Mutations in a minibinder against Mycoplasmatota dUTP diphosphatase

The target was dUTP diphosphatase from Mycoplasmatota.

Target sequence: MNLTELFDMQKKLDKEIEKKCNTLNPKFTKKEMTLNRTIALMVEAGEFINEVQTFKYWKHNKLINKSNILEEFADLLHFYLTLAYENNVYPEFKPFINEYNDINVQFKELFISISNLMNNTTADNIRKSIEIALGSFVMLGYNYSELYQAYFFKNQKNYKRLYSDY

Starting binder sequence: MRELMEQAKRQIERLFAEDLPEDFDEFKRRFLERIEEELRDEFEDEEELRDFMRLLSLFMTAAFQQREEERERRRR

In silico complex, binder last:
């Protein structure tokens, strides 16, 4: 799966954010910004998993909202793309699915991978975590068109927020 | 734009259902150039046309990669 087009779209958005909203981000060092992005990545992974709801053993009727799942995954992907292009990760990925083909095992692996890249932010750790995230998306039965569409609309929404008077 | 987008998504998915081009990058470039020329007068805002053309590019890439991966899986 080649994400070159998404890398380019994220680079362009990030440049516009820097130009328009320098005062919205405190003056963090590069190392501090990387930490902040990995924390955000962990939070967004939790929000994505919370919408999928497969871990919620106590719920009888899980009201699944596919639109919400796709939006939370696009939020997660936003931070992955910035980390990836800033660390020169090659934009070709192979979605990884755990050997048990179990979605909750996959979500465990996702959290572990984010913890690892938070502790040591290398190109290899970023790639590994992205491939586990993409594997999660494929396991849910969503196709690549749905992934790219979800990212496109989130990117548009971020531009609208950037140019808003809010 | 939502209805037009869903229509385009389905058409592009059908485009690769039977055959895959040998040179996807060249095929995509030619296809998008032709579509942009055909749609130029359908959009009042040039920025809206550019956004739609970017979405078409993403749908073509998604459909091609999905079909290519399915073919590779069957060859194994």
């Amino acid at each position: 799966m080649n994400l070159t087009e998404l890398f380019d779209m994220q680079k362009k958005l990030d440049k516009e954010i820097e130009k328009k909203c320098n005062t919205l981000n405190p003056k963090f060092t590069k190392k501090e910004m990387t930490l902040n992005r990995t924390i955000a990545l962990m939070v967004e992974a939790g929000e994505f998993i919370n919408e999928v709801q497969t871990f919620k053993y106590w719920k009888h009727n899980k009201l699944i909202n596919k639109s919400n799942i796709l939006e939370e995954f696009a939020d997660l992907l936003h931070f992955y793309l910035t980390l990836a292009y800033e660390n020169n990760v090659y934009p070709e990925f192979k979605p990884f699915i755990n050997e048990y083909n179990d979605i909750n095992v996959q979500f465990k692996e996702l959290f572990i991978s984010i913890s690892n890249l938070m502790n040591n932010t290398t190109a290899d750790n970023i790639r590994k975590s992205i491939e586990i995230a993409l594997g999660s998306f494929v396991m849910l039965g969503y196709n690549y068109s749905e992934l790219y569409q979800a990212y496109f609309f989130k990117n548009q929404k971020n531009y609208k927020r950037l140019y808003s008077d809010y | 734009m939502r209805e037009l987008m869903e229509q385009a998504k389905r058409q592009i998915e059908r485009l690769f259902a039977e055959d895959l081009p040998e040179d996807f990058d060249e095929f995509k470039r030619r296809f998008l150039e032709r579509i942009e020329e055909e749609l130029r007068d359908e959009f009042e805002d040039e920025e809206e046309l550019r956004d739609f053309m970017r979405l078409l590019s993403l749908f073509m890439t998604a459909a091609f990669q999905q079909r290519e991966e399915e073919r590779e899986r069957r060859r194994r």

All structures and binding effects described here came from computation, not from measurement.

Trial 1 combined Leu58Phe, Ala62Ser and Gln66Asn in the binder's third helix. Leu58 had packed against target Glu5, Met9, Tyr148 and Phe152, and Ala62 against target Tyr144, Ser145 and Tyr148. Gln66 had lain on Tyr144 and hydrogen-bonded to its backbone. The set was evaluated for its effect on binding, and the prediction was strongly unfavorable. No reliable bound arrangement emerged. Crowding at 58 or 62, or the shorter reach of asparagine, could have been responsible. The starting design remained the template, the best design so far.

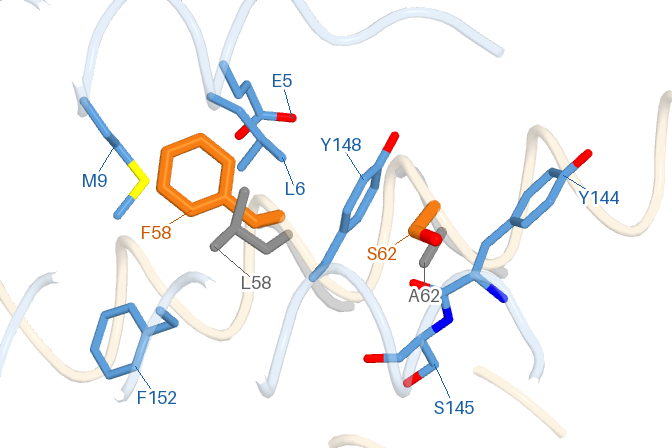
Leu58Phe and Ala62Ser overlaid on the earlier pose near target Met9, Tyr144, Tyr148 and Phe152, with old side chains gray, new ones orange and target residues blue. Here and below, any dashes link polar atoms that lie close in one sampled model; only those that persist from model to model count as bonds in the text.

Trial 2 tested Asp51Ala, at a third-helix position that only grazed target Phe152 and Gln156. With this mutation, the binder was predicted to grip the target about the same. Alanine made equally marginal contact, suggesting that the carboxylate had added little. The template was unchanged.

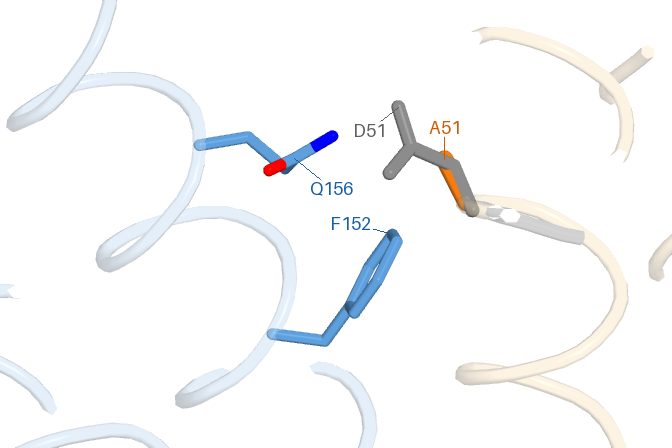
Asp51Ala beside target Phe152 and Gln156.

Trial 3 paired Arg54Gln with Ala62Gly. Binder Arg54 had packed against target Met9 and Phe152 while lying near the like-charged target Lys12, and Ala62 had rested on target Tyr144, Ser145 and Tyr148. The predicted binding call was a gain, and this variant became the template. Gln54 kept the packing and hydrogen-bonded to target Glu5, whereas Gly62 made little contact. Binder Leu55 reached target Gln149 and Phe153, and the Phe59 backbone bonded to target Ser145, although binder Met5 left Phe153. Relief of charge repulsion or closer seating of the helix might explain the gain, but neither mutation was tested alone.

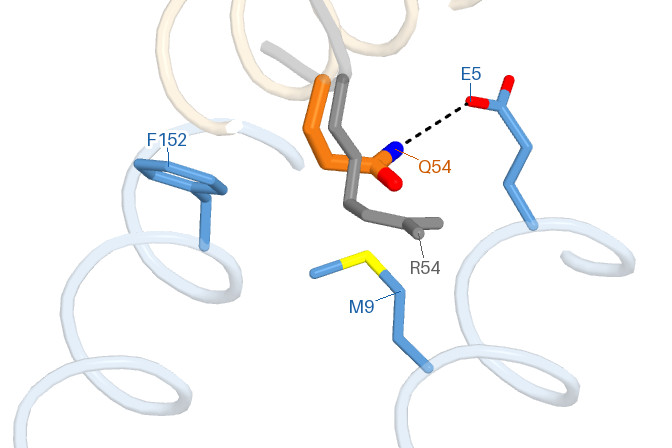
Arg54Gln with target Glu5, Met9 and Phe152.

Trial 4 introduced Ser57His, replacing a third-helix serine that hydrogen-bonded to target Glu5. Its modelled effect on binding was neutral. Histidine kept the bond and added packing, but binder Lys28 and Gln54 lost their links to Glu5, and Gln54 also left target Met9. One set of contacts appeared to have been traded for another, and the template was retained.

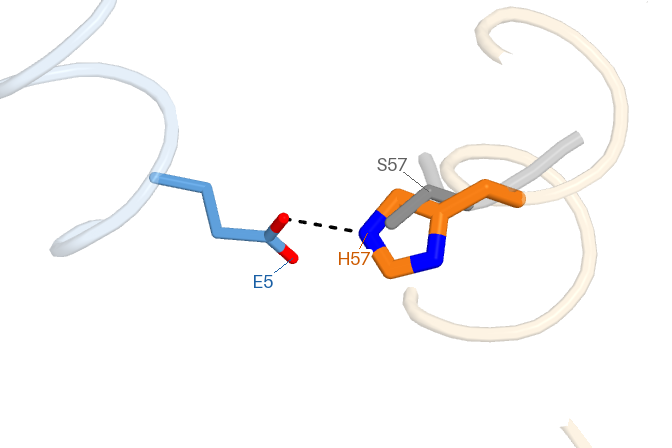
Ser57His next to target Glu5.

Trial 5 tested Gln65Arg. Binder Gln65 had hydrogen-bonded to the backbone of target Asn2 and to Tyr148, while packing against both residues and Tyr144. With arginine, the binder was expected to grip the target far worse, and no dependable complex was obtained. An amide can both donate and accept hydrogen bonds, whereas the longer, charged arginine side chain only donates, so it probably fitted this site poorly. The mutation was dropped.

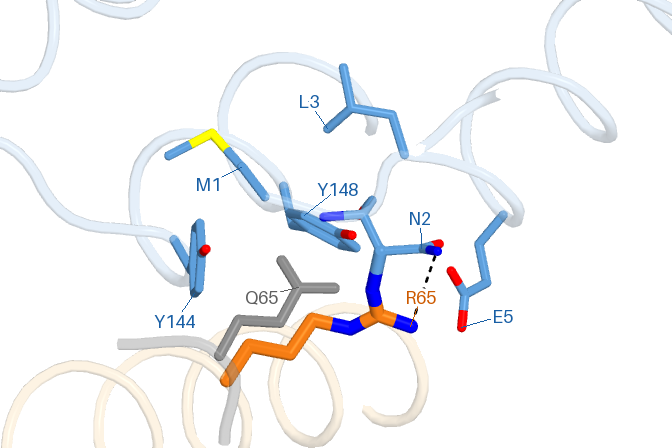
Gln65Arg among target Met1, Asn2, Tyr144 and Tyr148.

Trial 6 made the mutation Phe59Val. Binder Phe59 had packed against target Ser145 and hydrogen-bonded to it through the backbone. The computed binding call was a gain, and the variant became the template. Valine kept the backbone bond without the packing. Binder Gln54 lost its contacts with target Glu5 and Met9, Asp51 eased away from target Phe152, and Glu69 approached the like-charged target Glu92. These changes did not explain the gain, though a smaller side chain may have sat more easily beside the target helix.

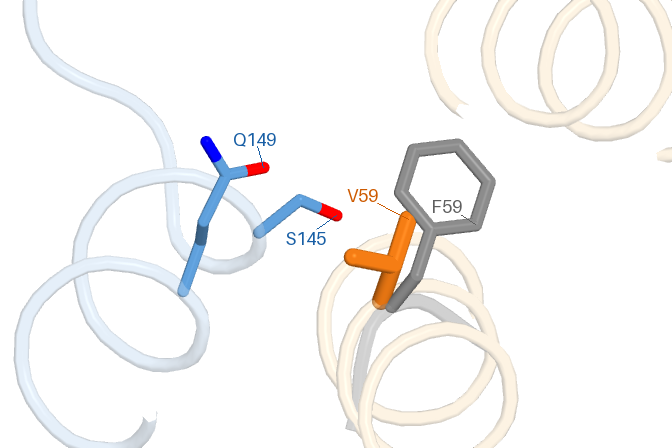
Phe59Val near target Ser145 and Gln149.

Trial 7 tested Glu37Arg, in the binder's second helix, where the glutamate had no persistent contact with the target. The charge reversal was evaluated for binding, and the prediction was neutral. Arginine also stayed clear of the target, which probably explained the indifference, although binder Val59 now touched target Ser145. The template was kept.

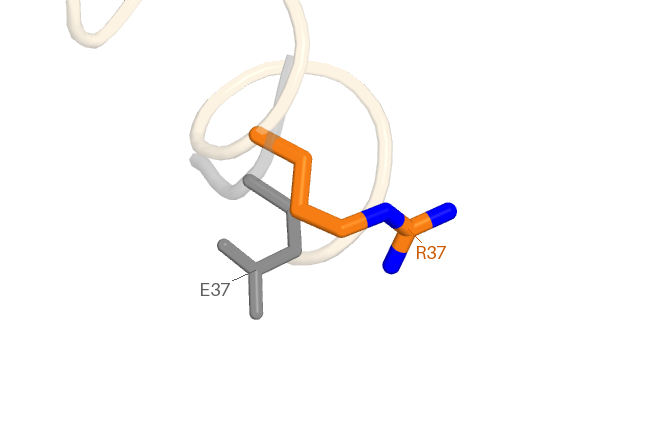
Glu37Arg, with no target residue near enough to be drawn.

Trial 8 introduced Leu55Phe. Binder Leu55 had packed against target Gln149, Phe152 and Phe153. With phenylalanine, the modelled grip on the target was about the same. The ring met the same residues, and binder Met5 gained contact with both target phenylalanines. However, the hydrogen bond from binder Lys9 to Gln149 was lost, as were those from the Val59 and Ala63 backbones to target Ser145. Added packing may have offset lost polar contacts, and Leu55 stayed in the template.

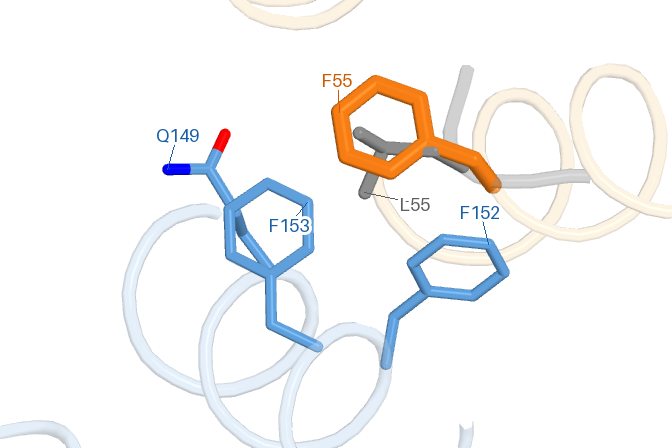
Leu55Phe against target Gln149, Phe152 and Phe153.

Trial 9 tested Gln65Gly, removing the binder side chain that bonded to the target Asn2 backbone and Tyr148 and packed on Asn2 and Tyr144. The predicted binding call was a large loss. Glycine only brushed Tyr144, and contacts gained by binder Gln54, Ser57 and Thr61 did not compensate. Together with the arginine result, this suggested that the site depended on the reach and hydrogen bonding of glutamine. Glycine may also have weakened the helix. The template kept Gln65.

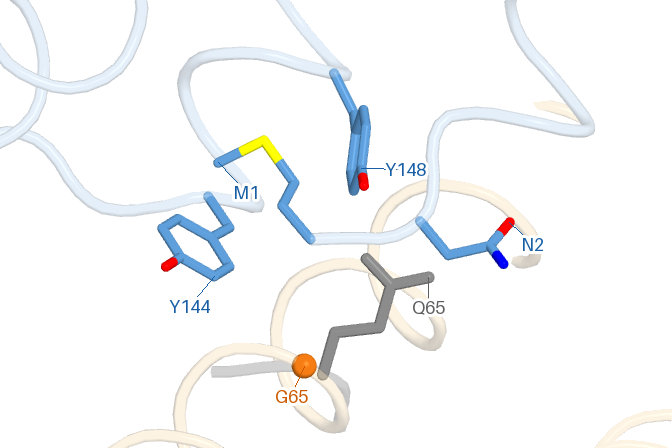
Gln65Gly with target Met1, Asn2, Tyr144 and Tyr148.

Trial 10 made the mutation Leu55Ala, shortening the binder side chain that lay on target Gln149, Phe152 and Phe153. Its computed effect on binding was neutral. Alanine retained only Phe152, but binder Asp51 now packed there too, and Val59 met target Ser145 and Gln149. Since both a larger and a smaller residue were tolerated, position 55 appeared to have room for adjustment. The template did not change.

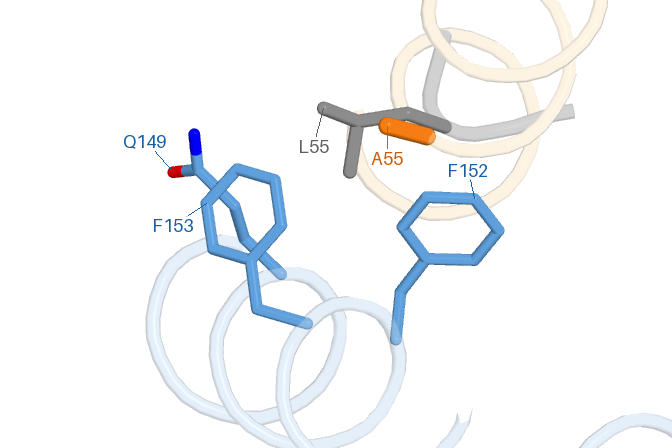
Leu55Ala facing target Gln149, Phe152 and Phe153.

Trial 11 combined Leu58Trp and Gly62Trp. Binder Leu58 had packed against target Glu5, Met9 and Phe152, while Gly62 lay just at the edge of contact with target Tyr144, Ser145 and Tyr148. With both tryptophans, the binder was predicted to grip far worse, and it could not be placed reliably on the target. The indole rings, a helical turn apart, were probably too bulky for this closely fitted face, though either alone might have caused the loss. Neither was retained.

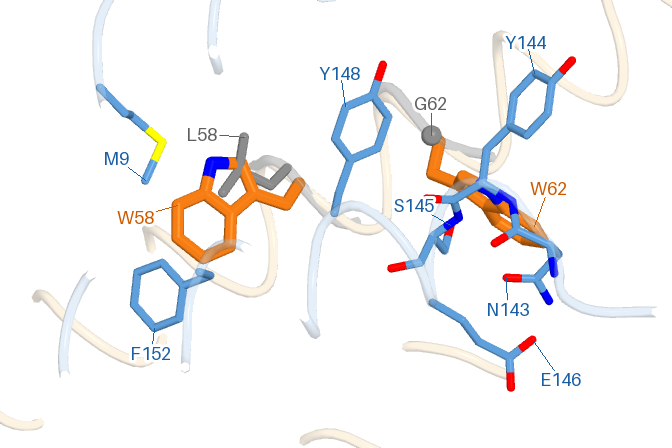
Leu58Trp and Gly62Trp overlaid on the earlier pose near target Met9, Tyr144, Ser145, Tyr148 and Phe152.

Trial 12 brought together Leu55Ile, Leu58Val and Arg76Pro. Binder Leu55 had contacted target Gln149, Phe152 and Phe153, and Leu58 target Glu5, Met9 and Phe152. The terminal Arg76 had no lasting target contact. The modelled binding call was a large loss, leaving the template in place. Ile55 preserved the leucine's contacts and Pro76 made none, but Val58 exchanged its former partners for target Tyr148. The shorter side chain at 58 was the likeliest cause, although this trial did not isolate it.

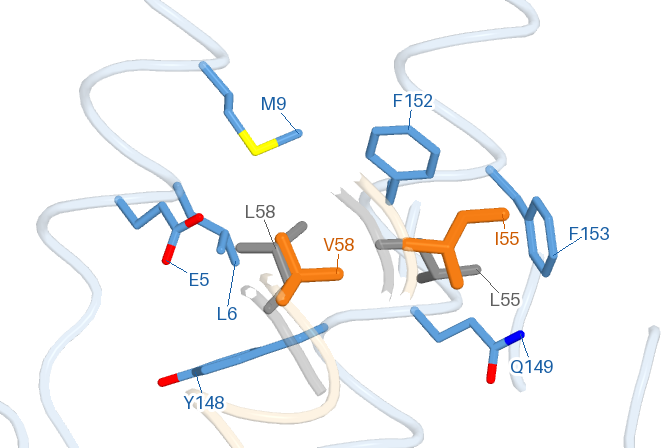
Leu58Val and Leu55Ile with target Met9, Tyr148, Gln149, Phe152 and Phe153.

Trial 13 paired Asp51Val with Leu55Arg. In this template, binder Asp51 hydrogen-bonded to target Gln156, and Leu55 packed on target Gln149, Phe152 and Phe153. The pair was evaluated for binding, and the prediction was unfavorable. Val51 gave up the hydrogen bond and packed on Phe152, while Arg55 bonded to Gln149 and lay against both phenylalanines. Placing a charge on this hydrophobic patch may have been costly, but the valine could also have contributed. Both mutations were discarded.

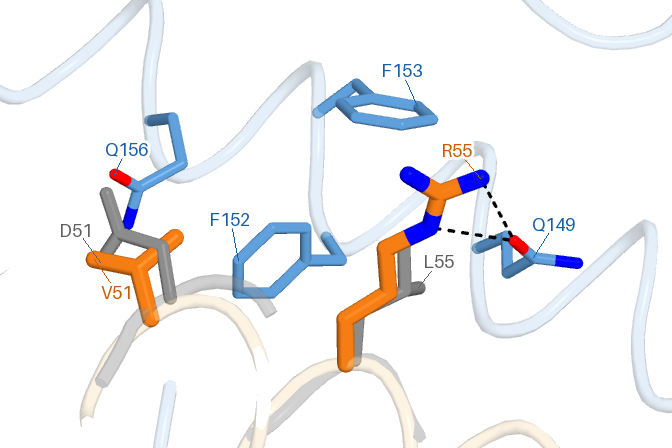
Leu55Arg and Asp51Val near target Gln149, Phe152, Phe153 and Gln156.

Trial 14 combined Lys28Arg, Glu42Arg and Glu68Arg. Lys28, in the binder's second helix, had formed a salt bridge with target Glu5. Glu42 in the same helix and Glu68 in the third had no stable target contacts. With these mutations, the binder was predicted to grip the target better, and the variant became the template. Arg28 kept the salt bridge, the other arginines remained off the target, and binder Leu58 lost contact with Glu5. The contacts gave no clear explanation. Better pairing of arginine with the carboxylate, or the more positive overall charge, might have helped.

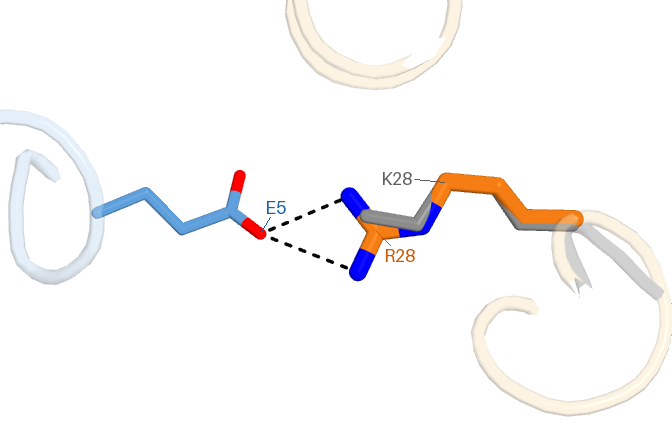
Lys28Arg with target Glu5.

Trial 15 tested Leu58Ala alone, at the binder position that now packed against target Met9 and Phe152. The computed binding call was a large loss. Alanine reached neither residue and instead touched target Tyr148, as valine had. This isolated the importance of Leu58 and suggested that its length was needed to fill the hydrophobic space between the two target helices. The template kept the leucine.

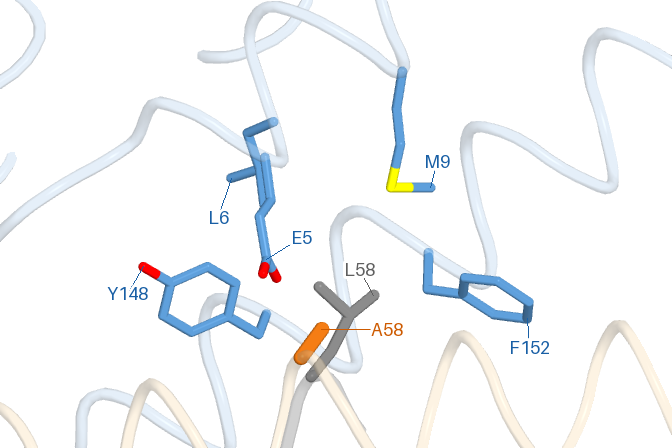
Leu58Ala among target Glu5, Leu6, Met9, Tyr148 and Phe152.

Trial 16 introduced Leu55Trp, Thr61Met and Gln66Val. Binder Leu55 had lain on target Gln149, Phe152 and Phe153, and Thr61 on target Tyr148. Gln66 had packed against target Asn143 and Tyr144 and bonded to the Tyr144 backbone. The predicted effect on binding was strongly unfavorable, with no trustworthy model of the complex. Extra bulk at 55 or 61 may have obstructed the fit, and valine could not supply the glutamine's side-chain hydrogen bond. These effects could not be separated, and the template stood.

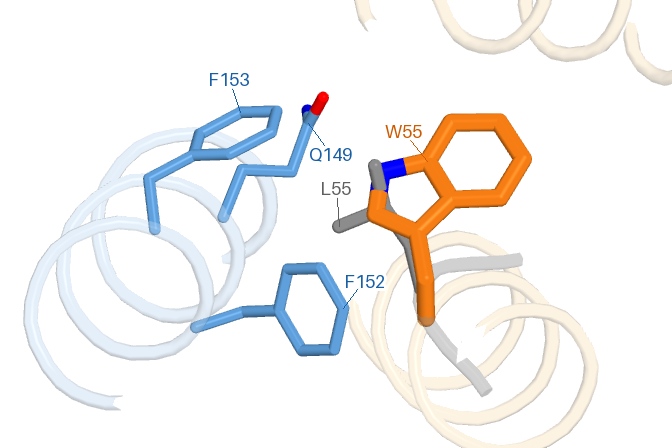
Leu55Trp beside target Gln149, Phe152 and Phe153.

Trial 17 returned to Asp51Ala, now in a template where the binder's aspartate hydrogen-bonded to target Gln156. With alanine, the expected grip on the target was about the same. The new residue only skimmed target Phe152 and Gln156. The lost bond was probably worth little, as is common at the edge of an interface where water can substitute. Asp51 was retained.

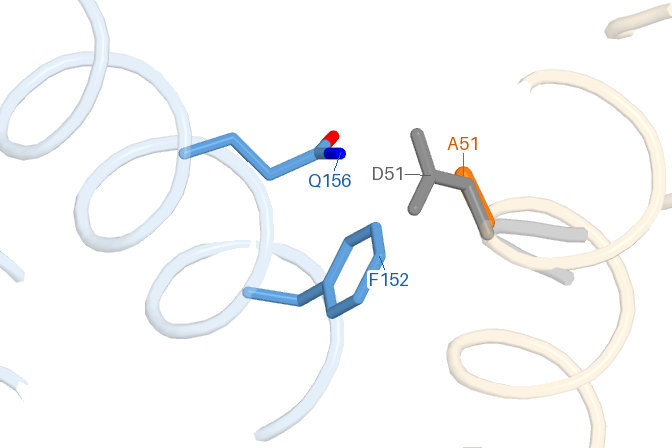
Asp51Ala near target Phe152 and Gln156.

Trial 18 combined Asp51Gly, Gly62Ala and Gln66His. Binder Asp51 had bonded to target Gln156, and Gly62 had scarcely met target Tyr144, Ser145 and Tyr148. Gln66 had packed on target Asn143 and Tyr144 and bonded to the latter's backbone. The predicted binding call was a large loss, and the template was kept. Gly51 only grazed target Phe152, and His66 held no steady contact. Ala62 packed against all of its target neighbours, yet binder Lys9 and Val59 lost their hydrogen bonds to target Gln149 and Ser145, and Leu55 left target Phe153. The added methyl may have displaced the helix, reversing some changes seen in trial 3, but the loss of Gln66 was also a plausible cause.

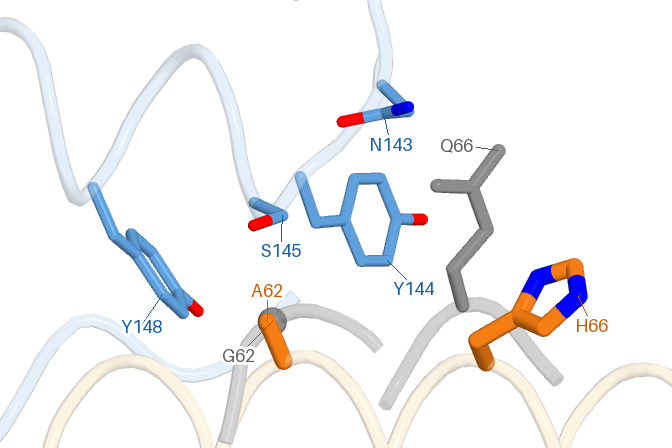
Gly62Ala and Gln66His with target Asn143, Tyr144, Ser145 and Tyr148.

The best design overall was the variant from trial 14, carrying Lys28Arg, Glu42Arg, Arg54Gln, Phe59Val, Ala62Gly and Glu68Arg. It was predicted to bind far better than the starting design, and its interface was modelled with confidence.

Final binder sequence: MRELMEQAKRQIERLFAEDLPEDFDEFRRRFLERIEEELRDRFEDEEELRDFMQLLSLVMTGAFQQRREERERRRR

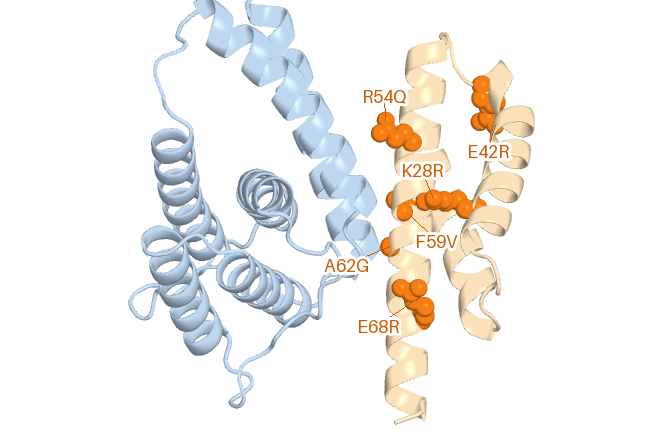
The whole final complex, with the target pale blue, the binder pale orange and side chains that differ from the start shown as orange spheres.

Overall, the predictions favored a binder helix lying close along the target's Tyr144 to Phe153 stretch and reaching its N-terminal region. The clearest preferences were for leucine at binder position 58, filling the space by target Met9 and Phe152, and glutamine at 65, bonding to the target Asn2 backbone and Tyr148. Valine was preferred to phenylalanine at 59, opposite target Ser145. Glycine at 62, uncharged glutamine at 54 and retention of Gln66 against target Tyr144 were also favored, but only on evidence from combined mutations. The same caveat applied to the arginines at 28, which paired with target Glu5, and at 42 and 68. Position 55 accepted nonpolar residues from alanine to phenylalanine, while positions 37, 51 and 57 tolerated the single mutations tried.

The predictions argued most directly against shortening binder Leu58 or replacing Gln65. Less certainly, they disfavored aromatic bulk at 58, side chains at 62, arginine or tryptophan at 55, and substitutions at 66. Added contacts alone were a poor guide, since the favored designs preserved the main hydrophobic and polar anchors while reducing bulk between them.